The target was a 2EXR domain-containing protein from Purpureocillium lilacinum.

Target sequence: MATFERFPLLPLELRQRVWELTVEPRLVEVRFKLDHDENPDGKPKALHVTSSTPVPATLHTCREARTHGLSMYQRAFTIGAEPRYVWVNYEMDTISVGDTSLSLIDAEKLLIRRLRTERAGIGVFETHTQGDGMSASFMRIG

Starting nanobody, numbered sequentially along the chain: EVQLVESGGGLVQAGGSLRLSCVASGITLSNNVLAWYRQPPGNERDWVATIYRGLIGYADSVKGRFTVSRDNAKNTLYLQMNSLEPEDTATYYCWDNNAGIWGQGTLVTVSS

This is the structural model for those sequences.
């Protein structure tokens, strides 16, 4: 399906519904480039976030798609001396942080509903939290 | 044009209280992840508090003393700071994750 000539003729509500349906759950890889020279308290300090996960298509397809995408995604993981960010839908996405210290994601971790972590020599784990934060499940997945 | 403007900072004695405000223009705050950060003199910017819909989180160092809230009708984010300590001395910034912007900051100085 290369082009839909009739899409602009749809009522706005239907076009917005189409954009809503293009928002899919993703696995978002979140890692950090660390500052090894500044560690007076032993805490890790980040230079910035890194991620191999592509920017959601709705943010760069066209102006209308971008407007909708901005209502669905938040800039996240802005810690560090050189601010960068990763686009996240906190309700739908699974956030994979590997073995990153959770102190680097303090601002985001209460908002994350699906968090994937790794413990060296033990496994890969996911924590799933309900939307109101009142219940959670924990599982090993690898 | 999108803009965040913080106010309410000042000099206060330890044990005192201040209320910070962050007024937004050019955006609507109601569905955004909003946060307060602070930058102590000579240090990096530290996370203080976040509000998103019904979820609120605080850094351990301020939990129980600070309260974040939002007034959607005034398009304003608040930070009520009680039982202030000298370690709370910093420039306080509000942050809108969706827009990716900071305010210019408001200085809070807590004297011992």
């Amino acid at each position: 399906m290369a082009t839909f000539e009739r899409f602009p003729l749809l009522p706005l509500e239907l076009r917005q519904r189409v954009w809503e349906l293009t928002v899919e759950p993703r696995l978002v890889e979140v890692r950090f480039k660390l500052d090894h020279d500044e560690n007076p308290d032993g805490k890790p300090k980040a230079l910035h976030v890194t991620s191999s996960t592509p920017v959601p298509a709705t943010l760069h397809t066209c102006r209308e798609a971008r407007t909708h995408g901005l209502s669905m995604y938040q800039r996240a993981f802005t810690i560090g001396a050189e601010p960068r960010y990763v686009w996240v839908n906190y309700e739908m996405d699974t956030i994979s942080v590997g073995d990153t210290s959770l102190s680097l994601i303090d601002a985001e971790k209460l908002l994350i509903r699906r968090l994937r972590t790794e413990r060296a020599g033990i496994g890969v784990f996911e924590t799933h939290t309900q939307g109101d934060g009142m219940s959670a499940s924990f599982m090993r997945i690898g | 044009e999108v803009q965040l403007v913080e106010s309410g900072g000042g000099l206060v004695q330890a044990g005192g209280s201040l209320r910070l405000s962050c007024v937004a223009s050019g955006i609507t705050l109601s569905n955004n992840v909003l946060a307060w950060y602070r930058q102590p003199p000579g240090n990096e910017r530290d996370w203080v508090a976040t509000i998103y819909r019904g979820l609120i989180g605080y850094a351990d160092s301020v939990k129980g003393r600070f309260t974040v809230s939002r007034d959607n009708a005034k398009n304003t984010l608040y930070l009520q700071m009680n039982s202030l300590e000298p370690e709370d001395t910093a420039t306080y910034y509000c942050w809108d994750n969706n827009a990716g912007i900071w305010g210019q900051g408001t200085l809070v100085t807590v004297s011992s």

Nothing here was measured; every structure and every outcome was a computed prediction.

## Step 1: G57R+N97Y+A99H

The first replacements in the nanobody, G57R+N97Y+A99H, seemed to hurt predicted binding badly. In the starting design, our baseline, N97 in CDR3 lay against target R75 and hydrogen-bonded to its backbone, while G57 and A99 only grazed the target. The variant could not be placed reliably, so the cause stayed open.

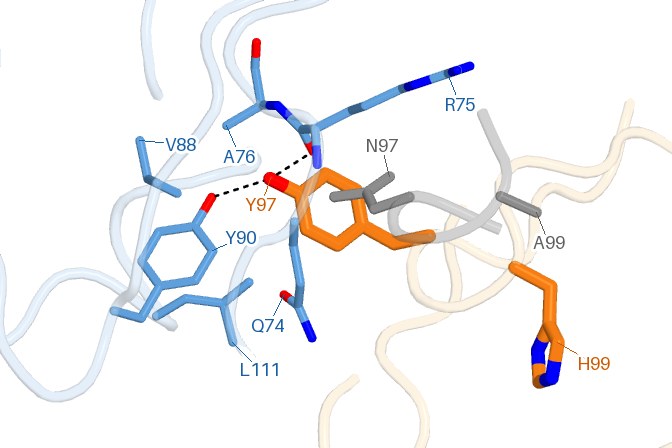
N97Y and A99H near target Q74, R75 and Y90, with old side chains gray, new ones orange and target residues blue. Each close-up shows one of several predicted models, with close polar atoms joined by dashes; some don't hold up in repeat predictions, and the text doesn't count them.

## Step 2: R53Y+G57S+G100Q

Versus the baseline, R53Y+G57S+G100Q was predicted to be a much weaker binder. Tyrosine could not keep R53's salt bridge to target E91, and both glycines gained side chains close to the target. With no trustworthy pose, neither lost charge nor crowding could be confirmed as the reason.

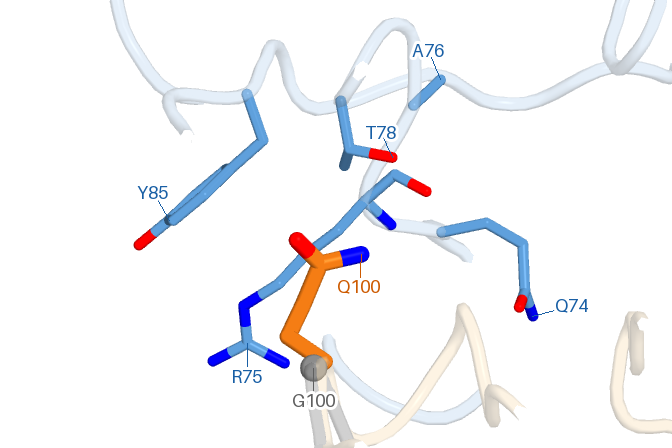
G100Q, overlaid on the earlier pose, near target R75, T78 and Y85.

## Step 3: Y52W+R53D

The prediction classed Y52W+R53D as strongly affinity-reducing. Y52 had rested on target L111, and R53 had paired with target E91. Aspartate might have repelled that glutamate, but no dependable complex emerged to show it.

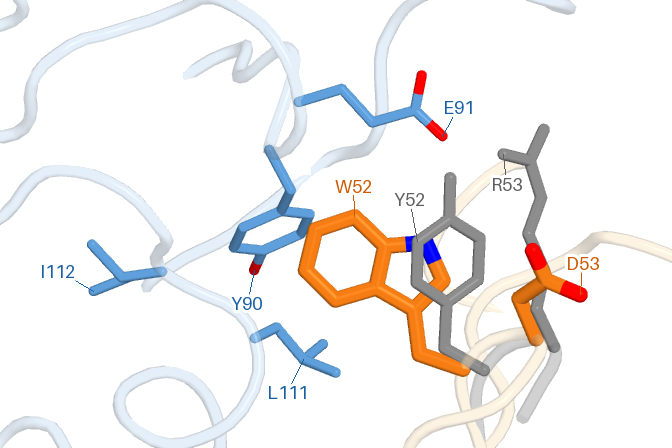
Y52W+R53D, overlaid on the earlier pose, near target Y90, E91 and L111.

## Step 4: V33P+Y52W+N98Q

V33P+Y52W+N98Q seemed to help predicted binding and became the baseline. The larger ring of W52 kept target L111 and also reached Y90, plausibly burying more hydrophobic surface. Proline, which has no backbone NH, lost V33's hydrogen bond to target Q74 but still touched that residue. Q98 kept bonds to target L70 and R75 while losing those to Y73 and Q74. No single replacement could claim the gain.

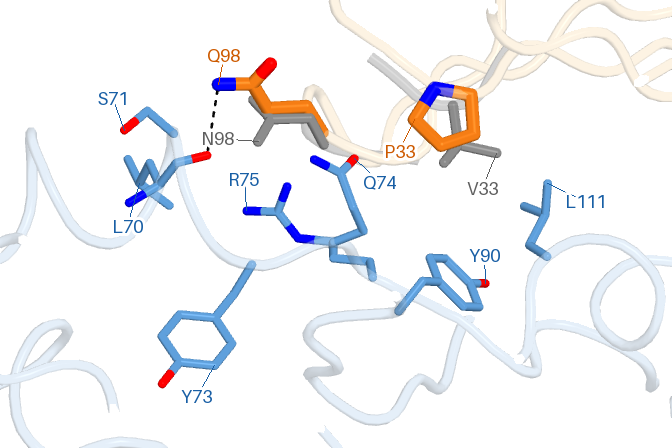
N98Q and V33P among target L70, Q74, R75 and L111.

## Step 5: P33S+N97A

Against that baseline, P33S+N97A was predicted to bind more strongly, and it was carried forward. S33 exchanged proline's packing on target Q74 and L111 for a hydrogen bond to Q74, whose amide suits a polar partner. A97 preserved the backbone pairing with target R75, which needed no particular side chain. Elsewhere, binder L55 settled onto target L111 and binder W95 onto R75, while binder Q98 left target L70 for Q74.

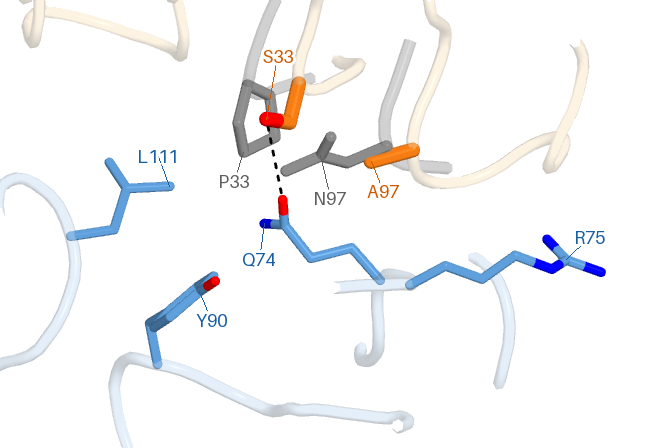
P33S+N97A beside target Q74, R75 and L111.

## Step 6: W52Y+A97M+G100S

W52Y+A97M+G100S was computed to reduce affinity sharply. It shrank the ring covering target Y90 and L111 and enlarged two residues beside target R75. Either change might have spoiled the fit, but the modelled complex was too uncertain to tell.

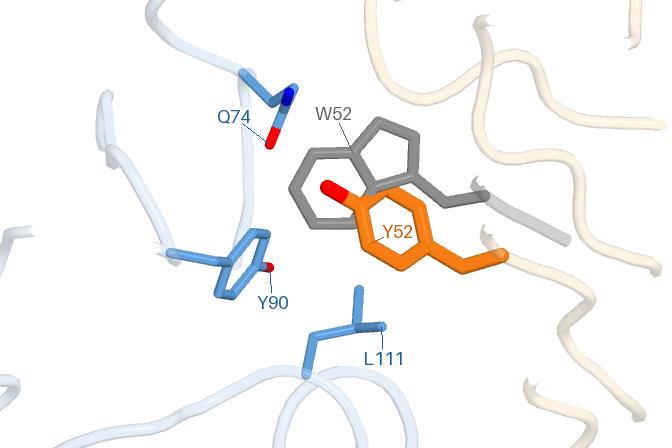
W52Y near target Q74, Y90 and L111.

## Step 7: L55K+A97D

L55K+A97D appeared to do serious harm to predicted binding. L55 had nestled against target L110 and L111, and A97 against target Q74. Burying charges is costly, so lysine beside those leucines was a reasonable suspect, though there was no reliable pose and aspartate may have contributed.

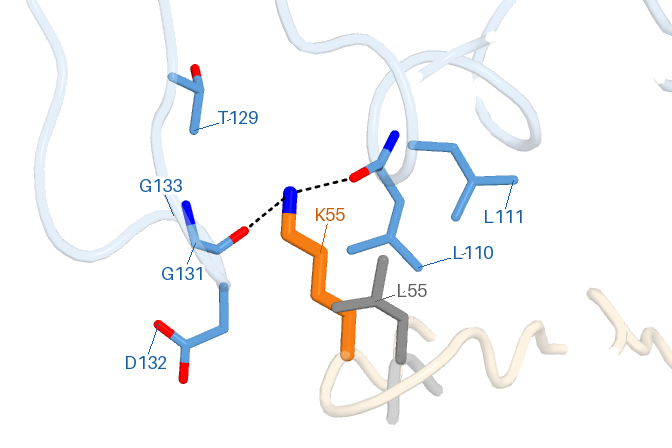
L55K near target L110, L111 and D132.

## Step 8: W52Y+A97N+Q98N

Compared with the baseline, W52Y+A97N+Q98N was predicted to be the weaker binder. Y52 touched target Q74 and L111 but missed Y90, and the shorter N98 no longer leaned on Q74. N97 added a hydrogen bond to the backbone of target R75, apparently too little to compensate.

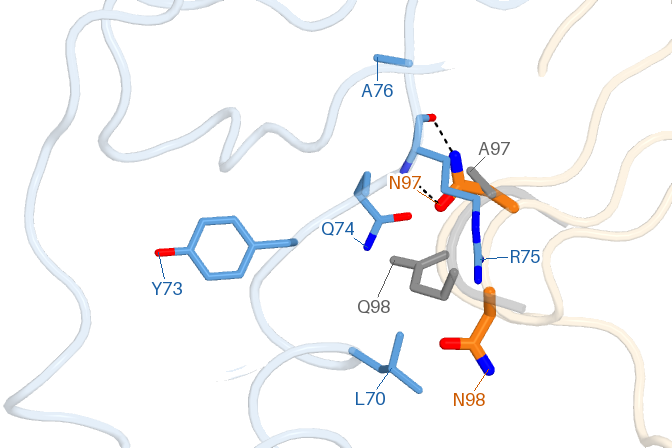
Q98N and A97N beside target L70, Q74 and R75.

## Step 9: T50R+I56L

T50R+I56L came out roughly affinity-neutral in the prediction and was not kept. R50 reached further than threonine, bonding to the backbone of target A107 and touching L111, while position 56 lost its faint contact with target L110. Binder A97 and A99 gave up contacts with target Q74 and R75 respectively, perhaps cancelling the gain.

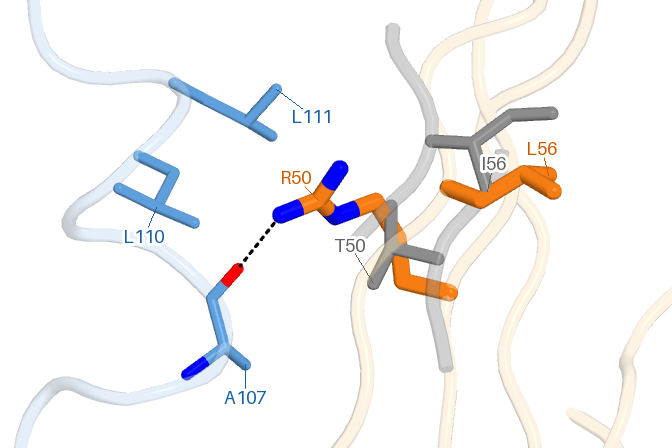
T50R+I56L near target A107, L110 and L111.

## Step 10: S33P+T50D+L55W

S33P+T50D+L55W seemed to hurt modelled binding severely. It removed the hydroxyl that bonded to target Q74, put a charge near target A107 and brought a bulky ring to target L110 and L111. No convincing arrangement was found, leaving these effects unresolved.

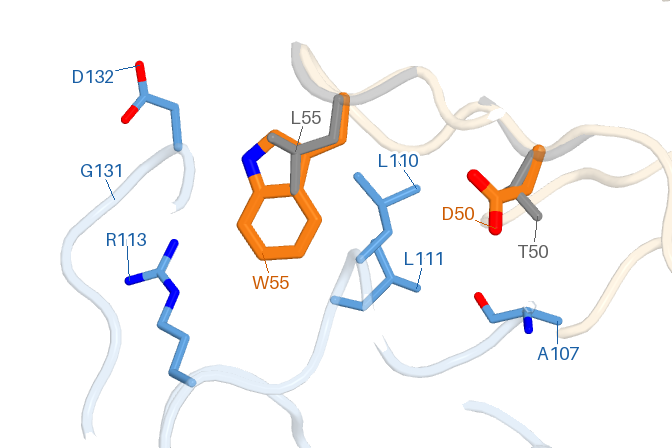
L55W and T50D, overlaid on the earlier pose, near target A107, L110 and L111.

## Step 11: A99G+G100R

Next to the baseline, A99G+G100R was expected to bind far more weakly. G99 lost alanine's backbone hydrogen bond to target R75. R100 made new contacts with target P83 and Y85, but brought its positive charge close to R75, and binder W95 lost its hold there. Repulsion and a looser loop may have outweighed the additions.

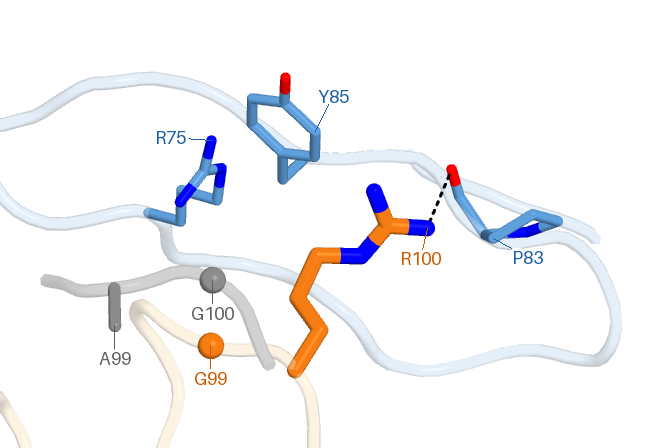
A99G+G100R beside target R75, P83 and Y85.

## Step 12: S33N+L55F+A97N

The prediction classed S33N+L55F+A97N as affinity-enhancing, making it the new baseline. N33 kept the hydrogen bond to target Q74, and F55 offered target L110 and L111 a broader hydrophobic face. N97 added packing against target R75 and a side-chain bond to its backbone.

The framework also engaged, with binder G42 bonding to target K45 and binder E44 and R45 meeting target G80, although the salt bridge to target E91 disappeared. A97N had also been in the losing combination of step 8, so its value could not be separated from its company.

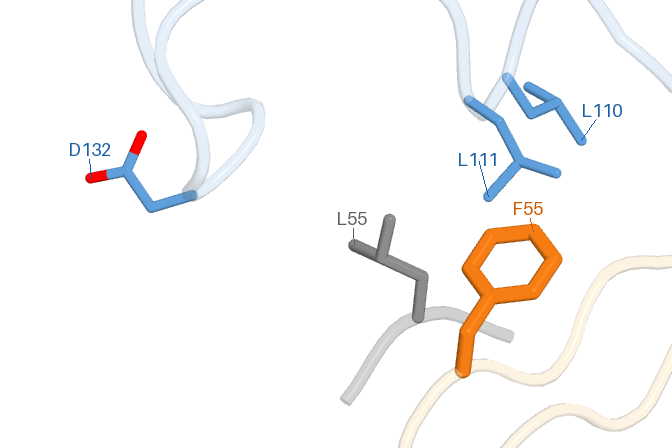
L55F near target L110, L111 and D132.

## Step 13: F55H+Q98W+G100H

F55H+Q98W+G100H looked very damaging to predicted binding. The more polar H55 kept target L111 but let go of L110, and W98 lost glutamine's hydrogen bond to target Q74. H100 lay against target R75 and Y85, yet framework contacts with target K45, T78 and G80 were lost.

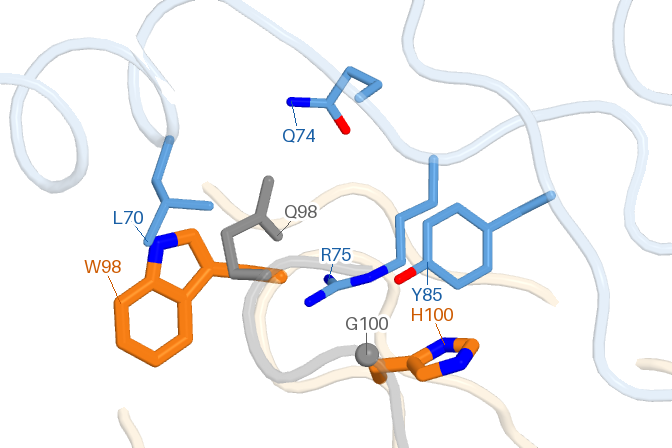
Q98W and G100H near target Q74, R75 and Y85.

## Step 14: N33I+W52F+F55V

Versus the baseline, N33I+W52F+F55V was modelled as much the weaker binder. I33 traded the hydrogen bond to target Q74 for packing on Y90 and L111, F52 fell short of Y90, and V55 still touched both target leucines. The nanobody shifted and its framework contacts rearranged, suggesting that hydrophobic character alone could not preserve the fit.

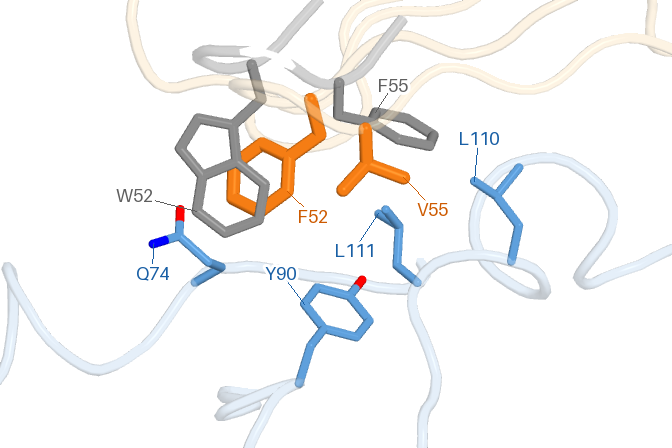
W52F and F55V near target Q74, Y90, L110 and L111.

## Step 15: F55W+N97Q+A99K

F55W+N97Q+A99K was predicted to be heavily affinity-reducing. W55 kept target L111 but left L110 for G131 and D132. Q97, one carbon longer than asparagine, bonded to target Y90 instead of R75, while K99 remained peripheral. The larger residues at 55 and 97 may have overshot their partners.

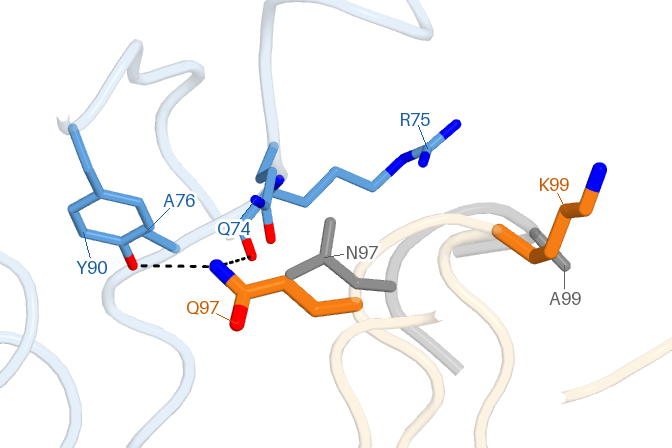
N97Q and A99K near target Q74, R75 and Y90.

## Step 16: N97T+G100N

N97T+G100N seemed to set predicted binding far back. N97 had held target R75 through both backbone and side chain, with G100 just brushing it. Branched threonine may have fitted poorly there, but the variant's placement was too doubtful to say.

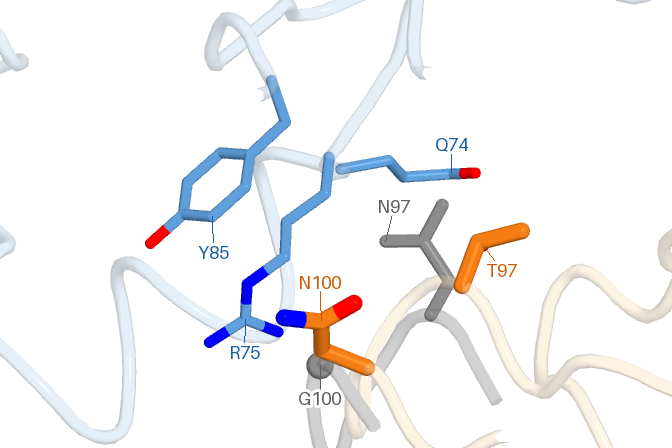
N97T+G100N near target Q74, R75 and Y85.

## Step 17: G57N+N97L

Relative to the baseline, G57N+N97L was predicted to bind much less well. Leucine resembles asparagine in size but lacks its amide, and L97 retained only the backbone bond to target R75. Framework contacts with target K45, G80 and P83 also fell away. Neither N57's packing on target L110 nor the restored salt bridge to target E91 appeared to compensate.

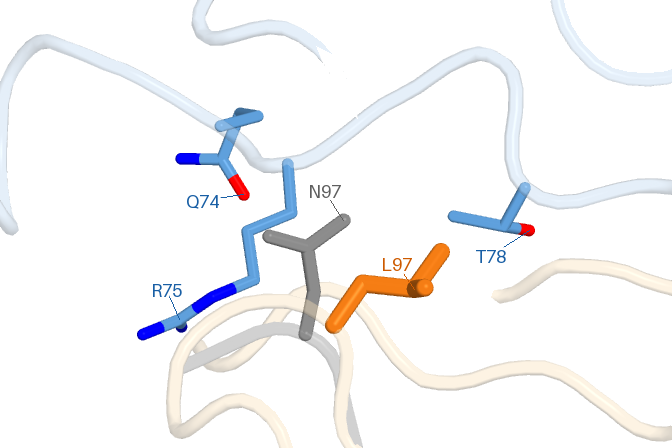
N97L beside target Q74, R75 and T78.

## Step 18: G57P+W95I+N97V

The computed verdict on G57P+W95I+N97V was a large loss of affinity. W95 had spanned target R75 and T78, whereas the smaller isoleucine found no lasting contact. V97 touched R75 without hydrogen-bonding to it, and P57's new contact with target L110 did not rescue the combination.

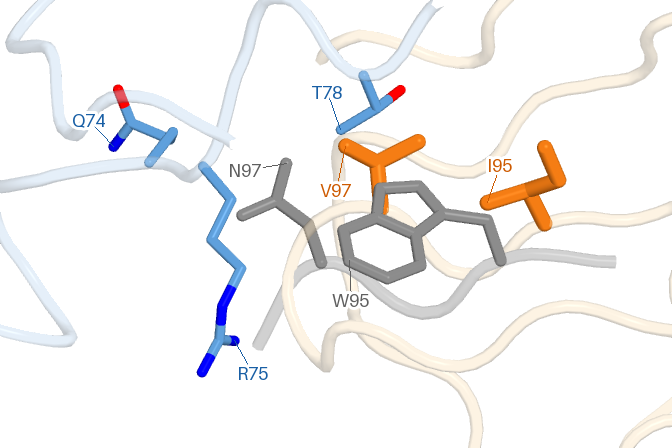
N97V and W95I beside target Q74, R75 and T78.

## What the predictions favored

The best design came from step 12 and was predicted to bind far better than the start. Its net replacements were V33N+Y52W+L55F+N98Q, with position 97 back at asparagine.

Final sequence: EVQLVESGGGLVQAGGSLRLSCVASGITLSNNNLAWYRQPPGNERDWVATIWRGFIGYADSVKGRFTVSRDNAKNTLYLQMNSLEPEDTATYYCWDNQAGIWGQGTLVTVSS

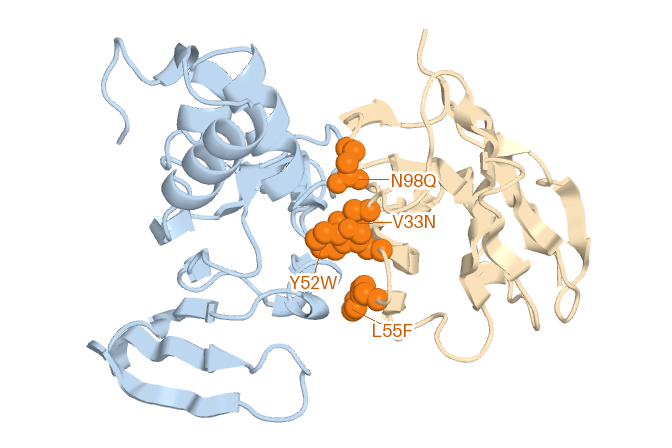
The whole final complex, with the target pale blue, the binder pale orange and side chains that differ from the start as orange spheres.

In this confidently modelled interface, the predictions favored polar partners for the target strand at Q74 and R75: binder N33 and Q98 bonded to Q74, and N97 to the backbone of R75. Alanine also served at 97, keeping the backbone pairing.

Target Y90, L110 and L111 favored hydrophobic cover, with tryptophan at binder position 52 and phenylalanine or leucine at 55. Binder W95, Y37 and W102 gathered around target T78, W47 lay on target D106 and A107, and G42, E44 and R45 extended the framework contact. The salt bridge to target E91 appeared dispensable.

The predictions disfavored combinations with bulkier, branched or acidic residues at binder position 97, lysine, histidine or tryptophan at 55, loss of W95, or replacement of the glycines at 57 and 100. Since every step changed several residues, these preferences remained inferences about each position.